Designing a minibinder against a BrnT family toxin

The target is a bacterial toxin of the BrnT family. Its site centres on an exposed strand near the start of the chain, flanked by a helix and a charged hairpin. All structures and binding outcomes here come from computational prediction, not from experiment.

Target sequence: MAITYDFEWDPKKAQTNKMKHDVNFEEAATLFLDPMAMTIYDPEHSREEERWVTLGISKNSRLLLVCHTFHEKDLDAVTIRIFSSRKATKREVQEYGELK

Starting binder, 77 residues: MIVTIIVTLKDGSELEVTVPKEEALKYLEKFSKLIKEGKVEALTVILTGEGRDHQLIFTDGDWEKIKRKVEEALKEQ

The two are predicted to dock like this:
């Protein structure tokens, strides 16, 4: 069964992120459709809620890193809150290619 | 609040409309036949303008689920 995604974010954080990194969160959300995306738990930033980092290719063919939460809403739906996103570093591009 | 609906078709083309919240379901209904016919690769619904922004992404053709989830999201805003 296909998963329904509900992405959410603070519009002020989205605006700041666009200014700093030139990545809008609408594009960042699409990397979750990349079947080769890599998700790693982020313990440094996980305190009251679990935070994750996902590296994947967006709909616009850019390799992006997204910092986010993850909550199962039901068997076929998840909620993901996005905090920040940026373009992948050269090392991250290599890591993504090595897992193909 | 405004709502953007993006229909990504299986042939790679996209249809996009941006409307006020009050018209969102009306416009979503216009795509229901395409969705039921299995011609839609992905449906994206973006809700902006009040509180947090939301982006819903559906990758199946389950029209009844899509309609229900969008209705719920609109009521929560």
């Amino acid at each position: 069964m296909a998963i329904t995604y509900d992405f959410e974010w603070d519009p002020k954080k989205a605006q700041t992120n666009k200014m700093k990194h030139d990545v809008n969160f609408e594009e960042a959300a699409t990397l979750f459709l990349d079947p080769m995306a890599m998700t790693i738990y982020d313990p440094e930033h996980s305190r009251e809620e679990e935070r994750w980092v996902t590296l994947g290719i967006s709909k616009n063919s850019r390799l992006l890193l997204v910092c986010h939460t993850f909550h199962e809403k039901d068997l076929d739906a998840v909620t993901i809150r996005i905090f920040s996103s940026r373009k992948a570093t050269k090392r991250e591009v290599q890591e993504y290619g090595e897992l193909k | 609040m405004i709502v953007t609906i993006i229909v990504t078709l299986k042939d790679g083309s996209e249809l996009e409309v941006t409307v006020p919240k009050e018209e969102a379901l009306k416009y979503l209904e216009k795509f229901s036949k395409l969705i039921k016919e299995g011609k839609v690769e992905a449906l994206t619904v973006i809700l902006t303008g009040e509180g947090r922004d939301h982006q819903l992404i559906f990758t199946d053709g389950d029209w009844e689920k899509i309609k229900r989830k969008v209705e719920e999201a609109l009521k929560e805003q």

The binder's fourth strand pairs with the target's edge strand: binder D53, Q55 and I57 make backbone hydrogen bonds to target W9, F7 and Y5. The binder's second helix reaches target D74 and D76. Each mutant is made from, and compared with, the working design, meaning the best so far. All replacements are in the binder.

How should the mutant with K to Y at position 69 rank against the working design in predicted binding?

Prediction: Above it. In the second helix, lysine forms a salt bridge with target D74. Tyrosine instead hydrogen bonds to target D74 and D76 and packs against T4, K73 and A77. The ring probably helps by covering more surface while its hydroxyl still serves the acids. The replacement is kept.

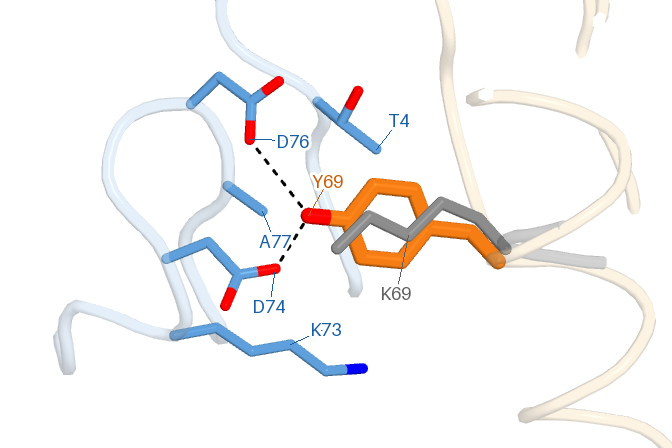
K to Y at position 69 near target T4, K73, D74, D76 and A77, with the old side chain gray, the new one orange and target residues blue. Each close-up shows one of several predicted models, with close polar atoms joined by dashes; the text follows the consensus of the predictions, so the two can differ.

Is Q to H at position 55 predicted to hold the target more firmly?

Prediction: No, far less firmly. Histidine keeps the pairing with target F7 and the packing on W9 and E26, but loses glutamine's hydrogen bond to the E26 backbone. Elsewhere, binder I57 leaves target L33, and binder E14 and D53 lose polar contacts. A rigid ring may fit poorly here. The working design stands.

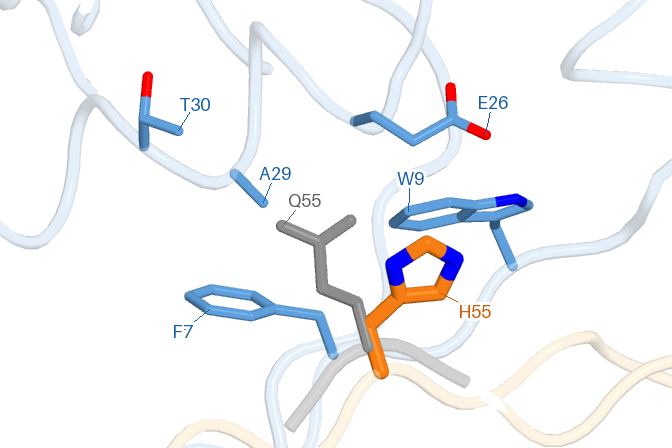
Q to H at position 55, with target F7, W9 and E26.

Determine whether predicted binding rises after D to M at position 53, Q to L at position 55 and L to K at position 56.

Prediction: No, it falls sharply. The pose changes as the strand slips by two residues: binder M53 pairs with target F7 instead of W9, and binder L55 with target Y5 instead of F7. Binder position 56 moves from target D6 to A2. The new hydrophobic side chains may favor this shifted register. None is kept.

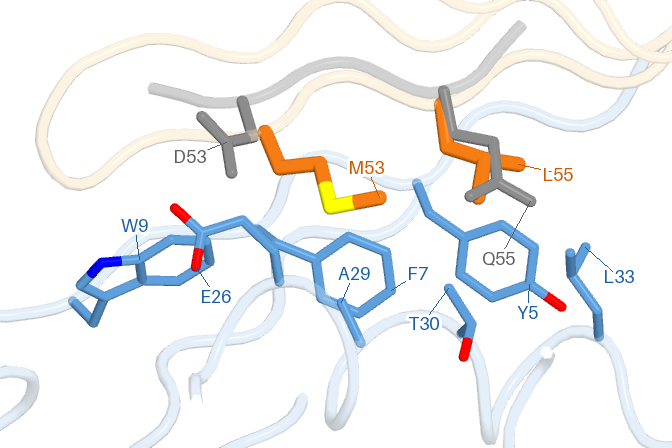
D to M at position 53 and Q to L at position 55, with the old binder laid onto the new pose near target Y5, F7 and W9.

Do E to M at position 14, T to V at position 59 and Y to E at position 69 strengthen or weaken the modelled complex?

Prediction: They weaken it greatly. Binder V59 gains a backbone bond to target I3, but binder M14 cannot keep the salt bridge to target K59. Binder E69 only grazes target K73. Trading the helpful ring for an acid near target D74 and D76 is a likely cause, though not isolated. The mutant is dropped.

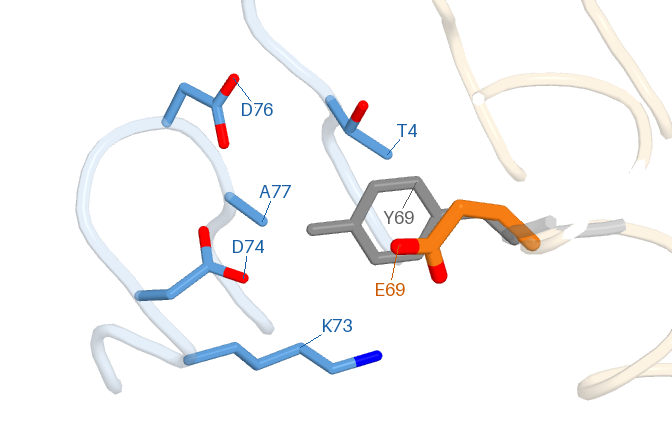
Y to E at position 69, with target K73, D74 and D76.

Where should H to R at position 54 with T to P at position 59 rank in predicted binding?

Prediction: Above the working design. Arginine turns a hydrogen bond with target D6 into a salt bridge, despite the like charge of target K73 nearby. In the loop, proline packs on target A2 and I3, where threonine made only glancing contact. Binder E72 also gains a salt bridge to target K73. Either replacement could be responsible, and both carry forward.

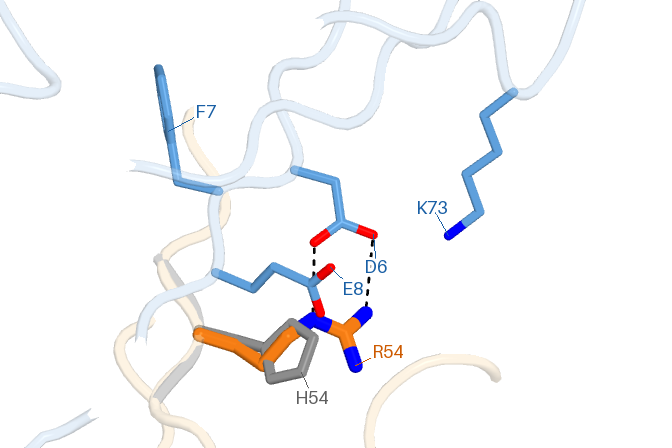
H to R at position 54, with target D6, E8 and K73.

Is the target expected to be held more firmly after T to D at position 8, G to D at position 51 and Q to M at position 55?

Prediction: Yes, more firmly. On the first strand, binder D8 adds a salt bridge to target K59, while binder D51 only brushes target D10 and P11. Methionine gives up the bond to the target E26 backbone but adds packing on A29, so that bond is apparently dispensable. The credit cannot be divided, and all three are kept.

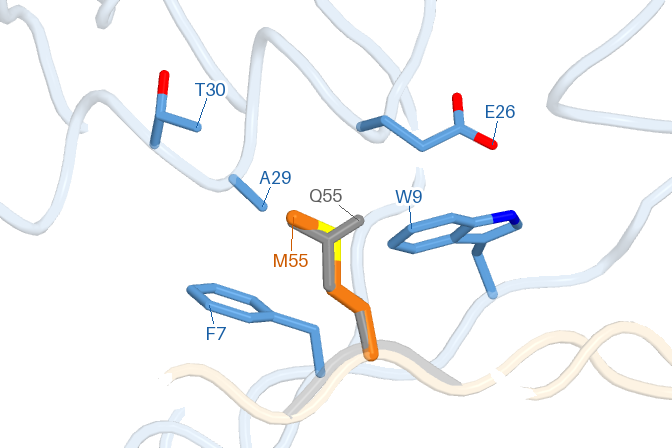
Q to M at position 55, with target F7, W9, E26 and A29.

Determine whether computed binding rises after R to E at position 54.

Prediction: No, it stays about flat. Glutamate loses the salt bridge and lies against the like-charged target D6, but the repulsion from target K73 is gone. With opposite charges nearby, the effects may cancel. Binder R54 stays.

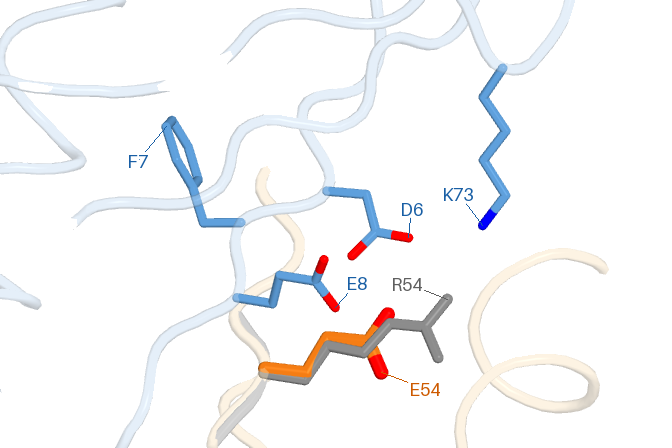
R to E at position 54, with target D6 and K73.

Do E to D at position 50, D to L at position 53 and F to Y at position 58 strengthen or weaken the predicted complex?

Prediction: They weaken it greatly. No reliable placement emerges, so the new contacts are unknown. Beforehand, binder D53 hydrogen bonds to target W9, binder F58 rests on target T4, and binder E50 skims target P11. The cause is unresolved, and the mutant is dropped.

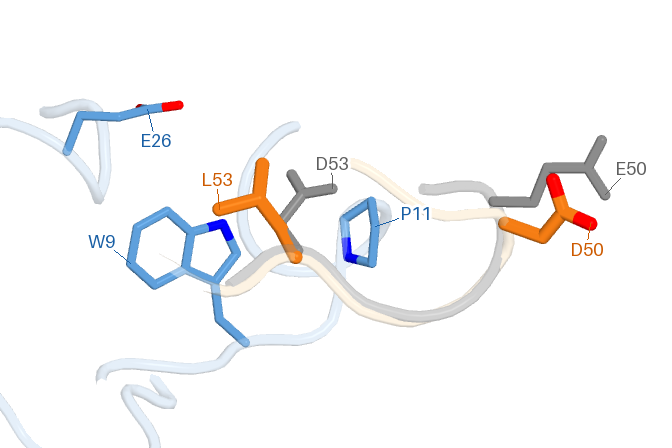
D to L at position 53 and E to D at position 50, with target W9, P11 and E26.

How should D to Q at position 8, G to V at position 49 and M to F at position 55 rank in predicted binding?

Prediction: Far below the working design. Binder positions 8 and 14 both lose their salt bridges to target K59, and binder V49 finds no lasting contact. Phenylalanine retains methionine's partners and adds packing on target F7. The lost charge pairs, the ring's bulk or a strained binder strand could each contribute. None is kept.

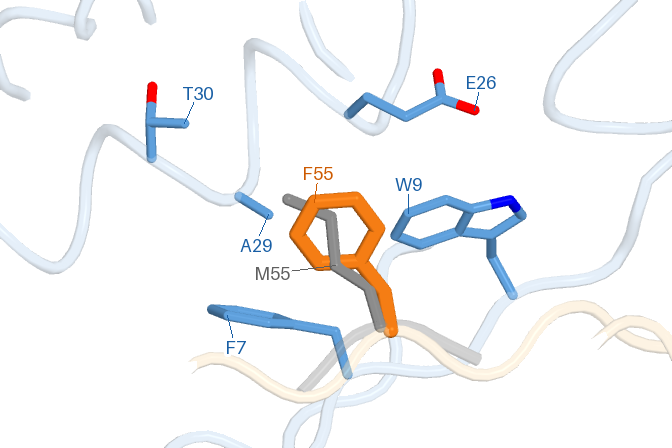
M to F at position 55, with target F7, W9, E26 and A29.

Would T to S at position 44 with L to F at position 47 give firmer modelled binding?

Prediction: No, about as firm. Neither third-strand position touches the target consistently, before or after. Binder I57 gains packing on target A29 without evident benefit. The working design is unchanged.

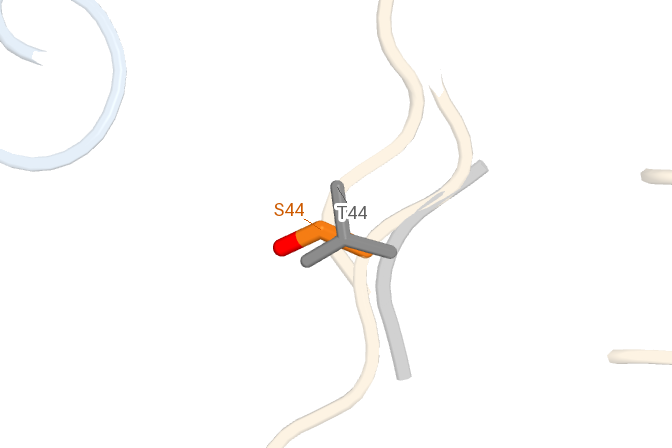
T to S at position 44, with no target residue close enough to draw.

Determine whether predicted binding rises after S to T at position 13, A to V at position 42 and T to K at position 48.

Prediction: Yes, it rises. Two third-strand positions now reach the target's helix: binder V42 packs on target L33, and binder K48 forms a salt bridge with target E26. Binder I57 adds target A29, while binder T13 stays out of contact. The longer side chains plausibly widen the interface, though neither is tested alone. All three carry forward.

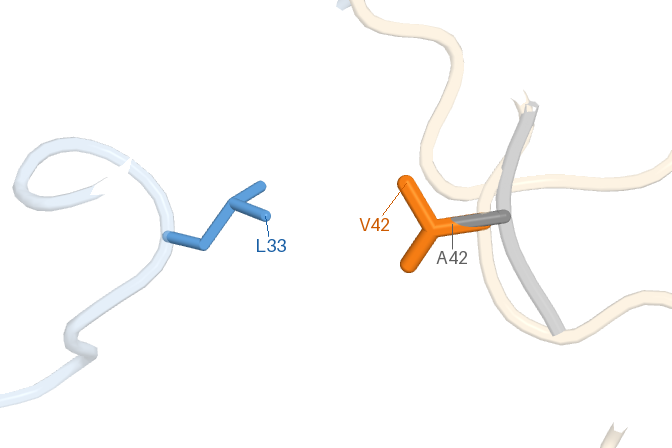
A to V at position 42, with target L33.

Do D to E at position 8, R to S at position 54 and Y to K at position 69 strengthen or weaken the computed complex?

Prediction: They weaken it. Binder E8 preserves the bridge to target K59, but binder S54 no longer reaches target D6. Binder K69 bridges to target D74 and gives up the packing on K73 and A77. Since this reverses the first mutant's gain, the missing tyrosine is the likeliest cause. The working design stands.

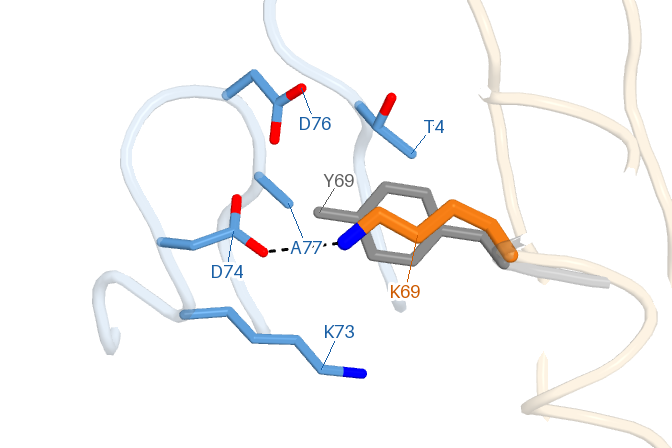
Y to K at position 69, with target K73, D74 and A77.

Where should M to Y at position 55, L to I at position 56 and P to T at position 59 rank in predicted binding?

Prediction: Below the working design. Tyrosine adds packing on target F7, isoleucine still rests on target D6, and threonine trades packing on target A2 and I3 for Y5 and a bond to the I3 backbone. However, binder V42 and I57 lose target L33 and A29, respectively. The ring may push the binder off the helix. The mutant is dropped.

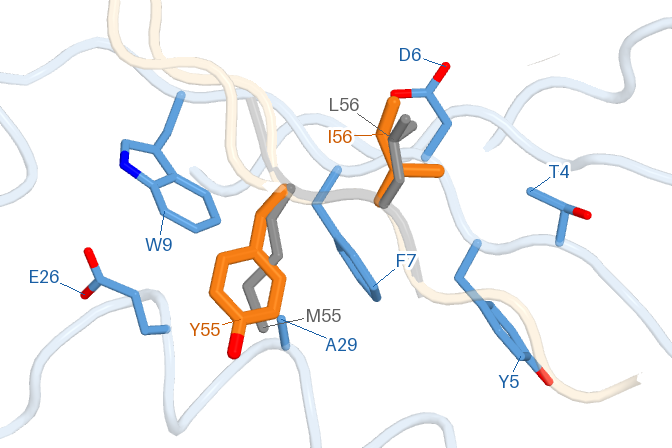
M to Y at position 55 and L to I at position 56, with target D6, F7, W9 and A29.

Are V to S at position 42 and I to R at position 57 expected to bind the target more firmly?

Prediction: No, less firmly. Serine loses target L33. Arginine keeps L33 and the pairing with target Y5 but loses F7 and A29, and binder D8 parts from target K59. Polar side chains probably suit this hydrophobic patch poorly. Neither is kept.

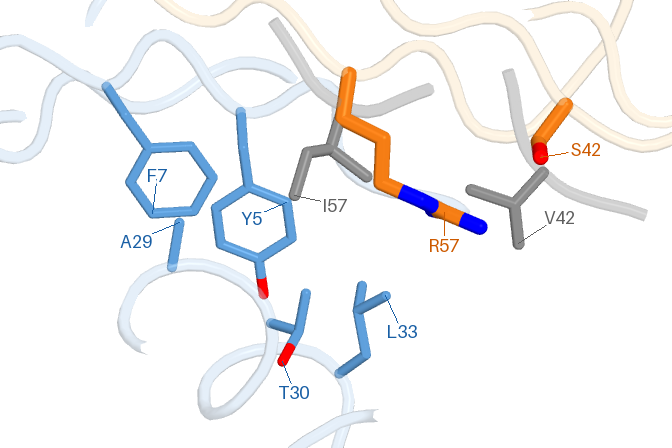
I to R at position 57 and V to S at position 42, with target F7, A29 and L33.

Determine whether modelled binding rises after D to H at position 53 and I to M at position 57.

Prediction: No, it stays about flat. Histidine keeps aspartate's contacts with target W9 and P11, without the like charge near E26. Methionine still covers target F7 and L33, exchanging A29 for Y5 and T30. Both seem adequate substitutes, but neither is adopted.

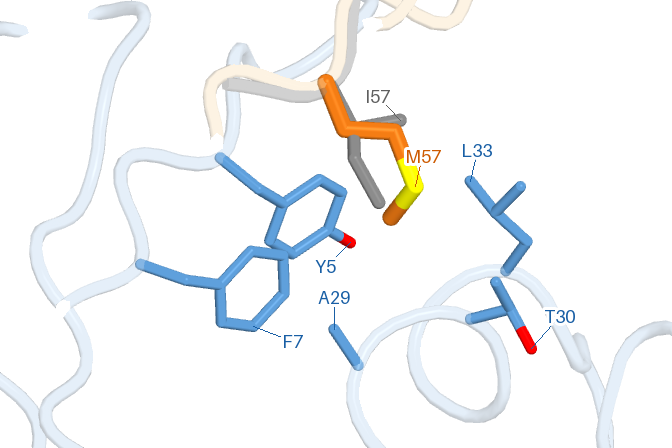
I to M at position 57, with target Y5, F7, T30 and L33.

Does E to T at position 14 strengthen or weaken the predicted complex?

Prediction: It does neither. This second-strand position loses its salt bridge to target K59, perhaps at little cost because binder D8 also pairs with that lysine. Binder E14 stays.

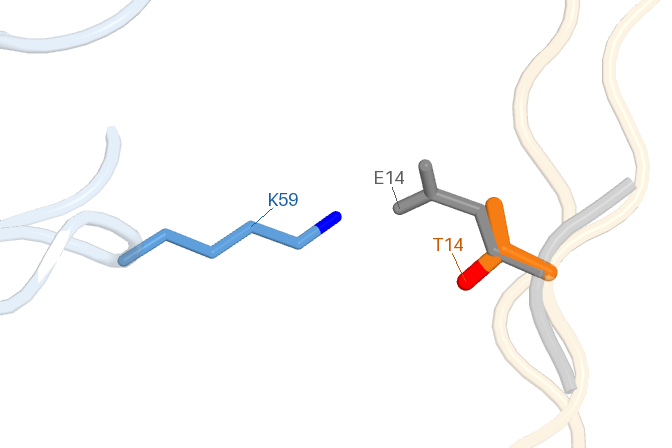
E to T at position 14, with target K59.

How should E to T at position 50 rank in predicted binding?

Prediction: About level with the working design. Both side chains merely skim target P11 from a loop, so little seems at stake. Binder E50 stays.

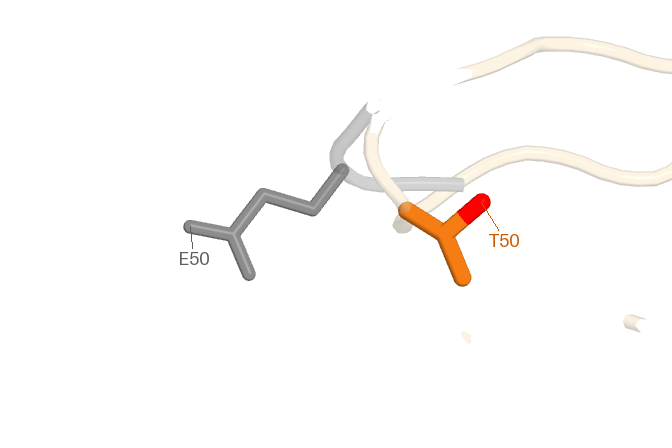
E to T at position 50, with no target residue near enough to draw.

Would R to N at position 52 with L to T at position 56 give firmer computed binding?

Prediction: No, far less firm. The mutant has no dependable pose. It removes the arginine that bridges to target E8 and the leucine that packs on target D6. Both support the paired strand, but their shares of the loss are unknown. Neither replacement is kept.

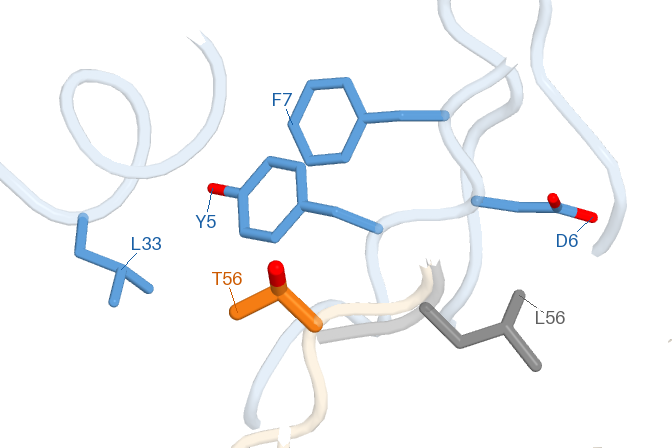
L to T at position 56, with the mutant laid onto the earlier design's pose near target Y5, D6 and F7.

Determine whether predicted binding rises after D to Y at position 53 and P to T at position 59.

Prediction: No, it stays about flat. Tyrosine keeps the backbone pairing with target W9 and the packing on W9 and P11, but loses the additional W9 hydrogen bond. Threonine loosens contact with target A2 and I3, and binder K48 leaves target E26. The contacts do not explain why this costs so little. The working design stands.

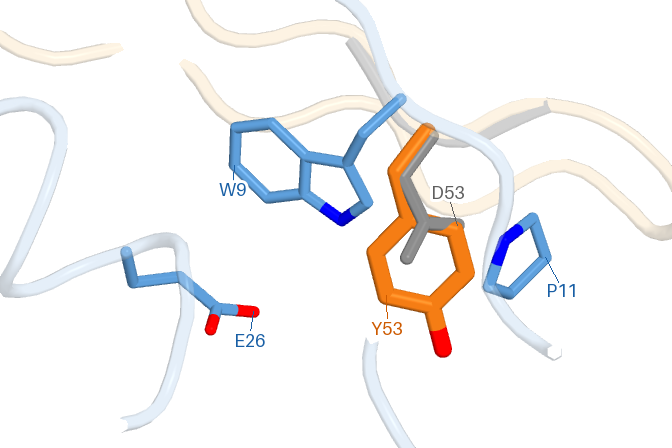
D to Y at position 53, with target W9, P11 and E26.

The best design overall is the mutant that introduced binder T13, V42 and K48, which also carries D8, D51, R54, M55, P59 and Y69. It is predicted to bind far better than the start, with a confidently modelled interface.

Final sequence: MIVTIIVDLKDGTELEVTVPKEEALKYLEKFSKLIKEGKVEVLTVILKGEDRDRMLIFPDGDWEKIKRYVEEALKEQ

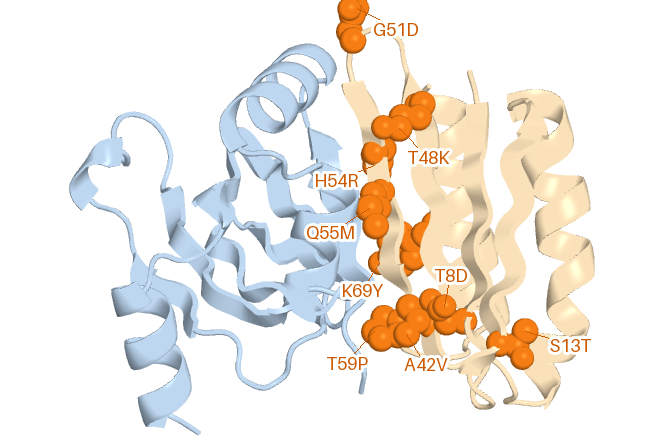
The whole final complex, with the target pale blue, the binder pale orange and side chains that differ from the start as orange spheres.

The predictions favor a binder strand held in register, with positions 53, 55 and 57 paired to target W9, F7 and Y5. They favor a flexible, unbranched side chain such as methionine at binder 55, and hydrophobic ones at 42 and 57 for the patch around target F7, A29 and L33. Tyrosine at binder 69, against target K73, D74 and A77, is the one gain shown in isolation.

With less certainty, they favor keeping binder R52 and L56, an acid facing target K59, and lysine at binder 48 facing target E26. Binder positions 14, 50 and 54 tolerate change, and 53 accepts histidine or tyrosine in the combinations tried. The predictions argue against rings at 55, polar residues on the hydrophobic patch and charged residues at 69. Methionine or leucine at 53 also deserves caution, since each appears only in a mutant whose pose shifts or is lost.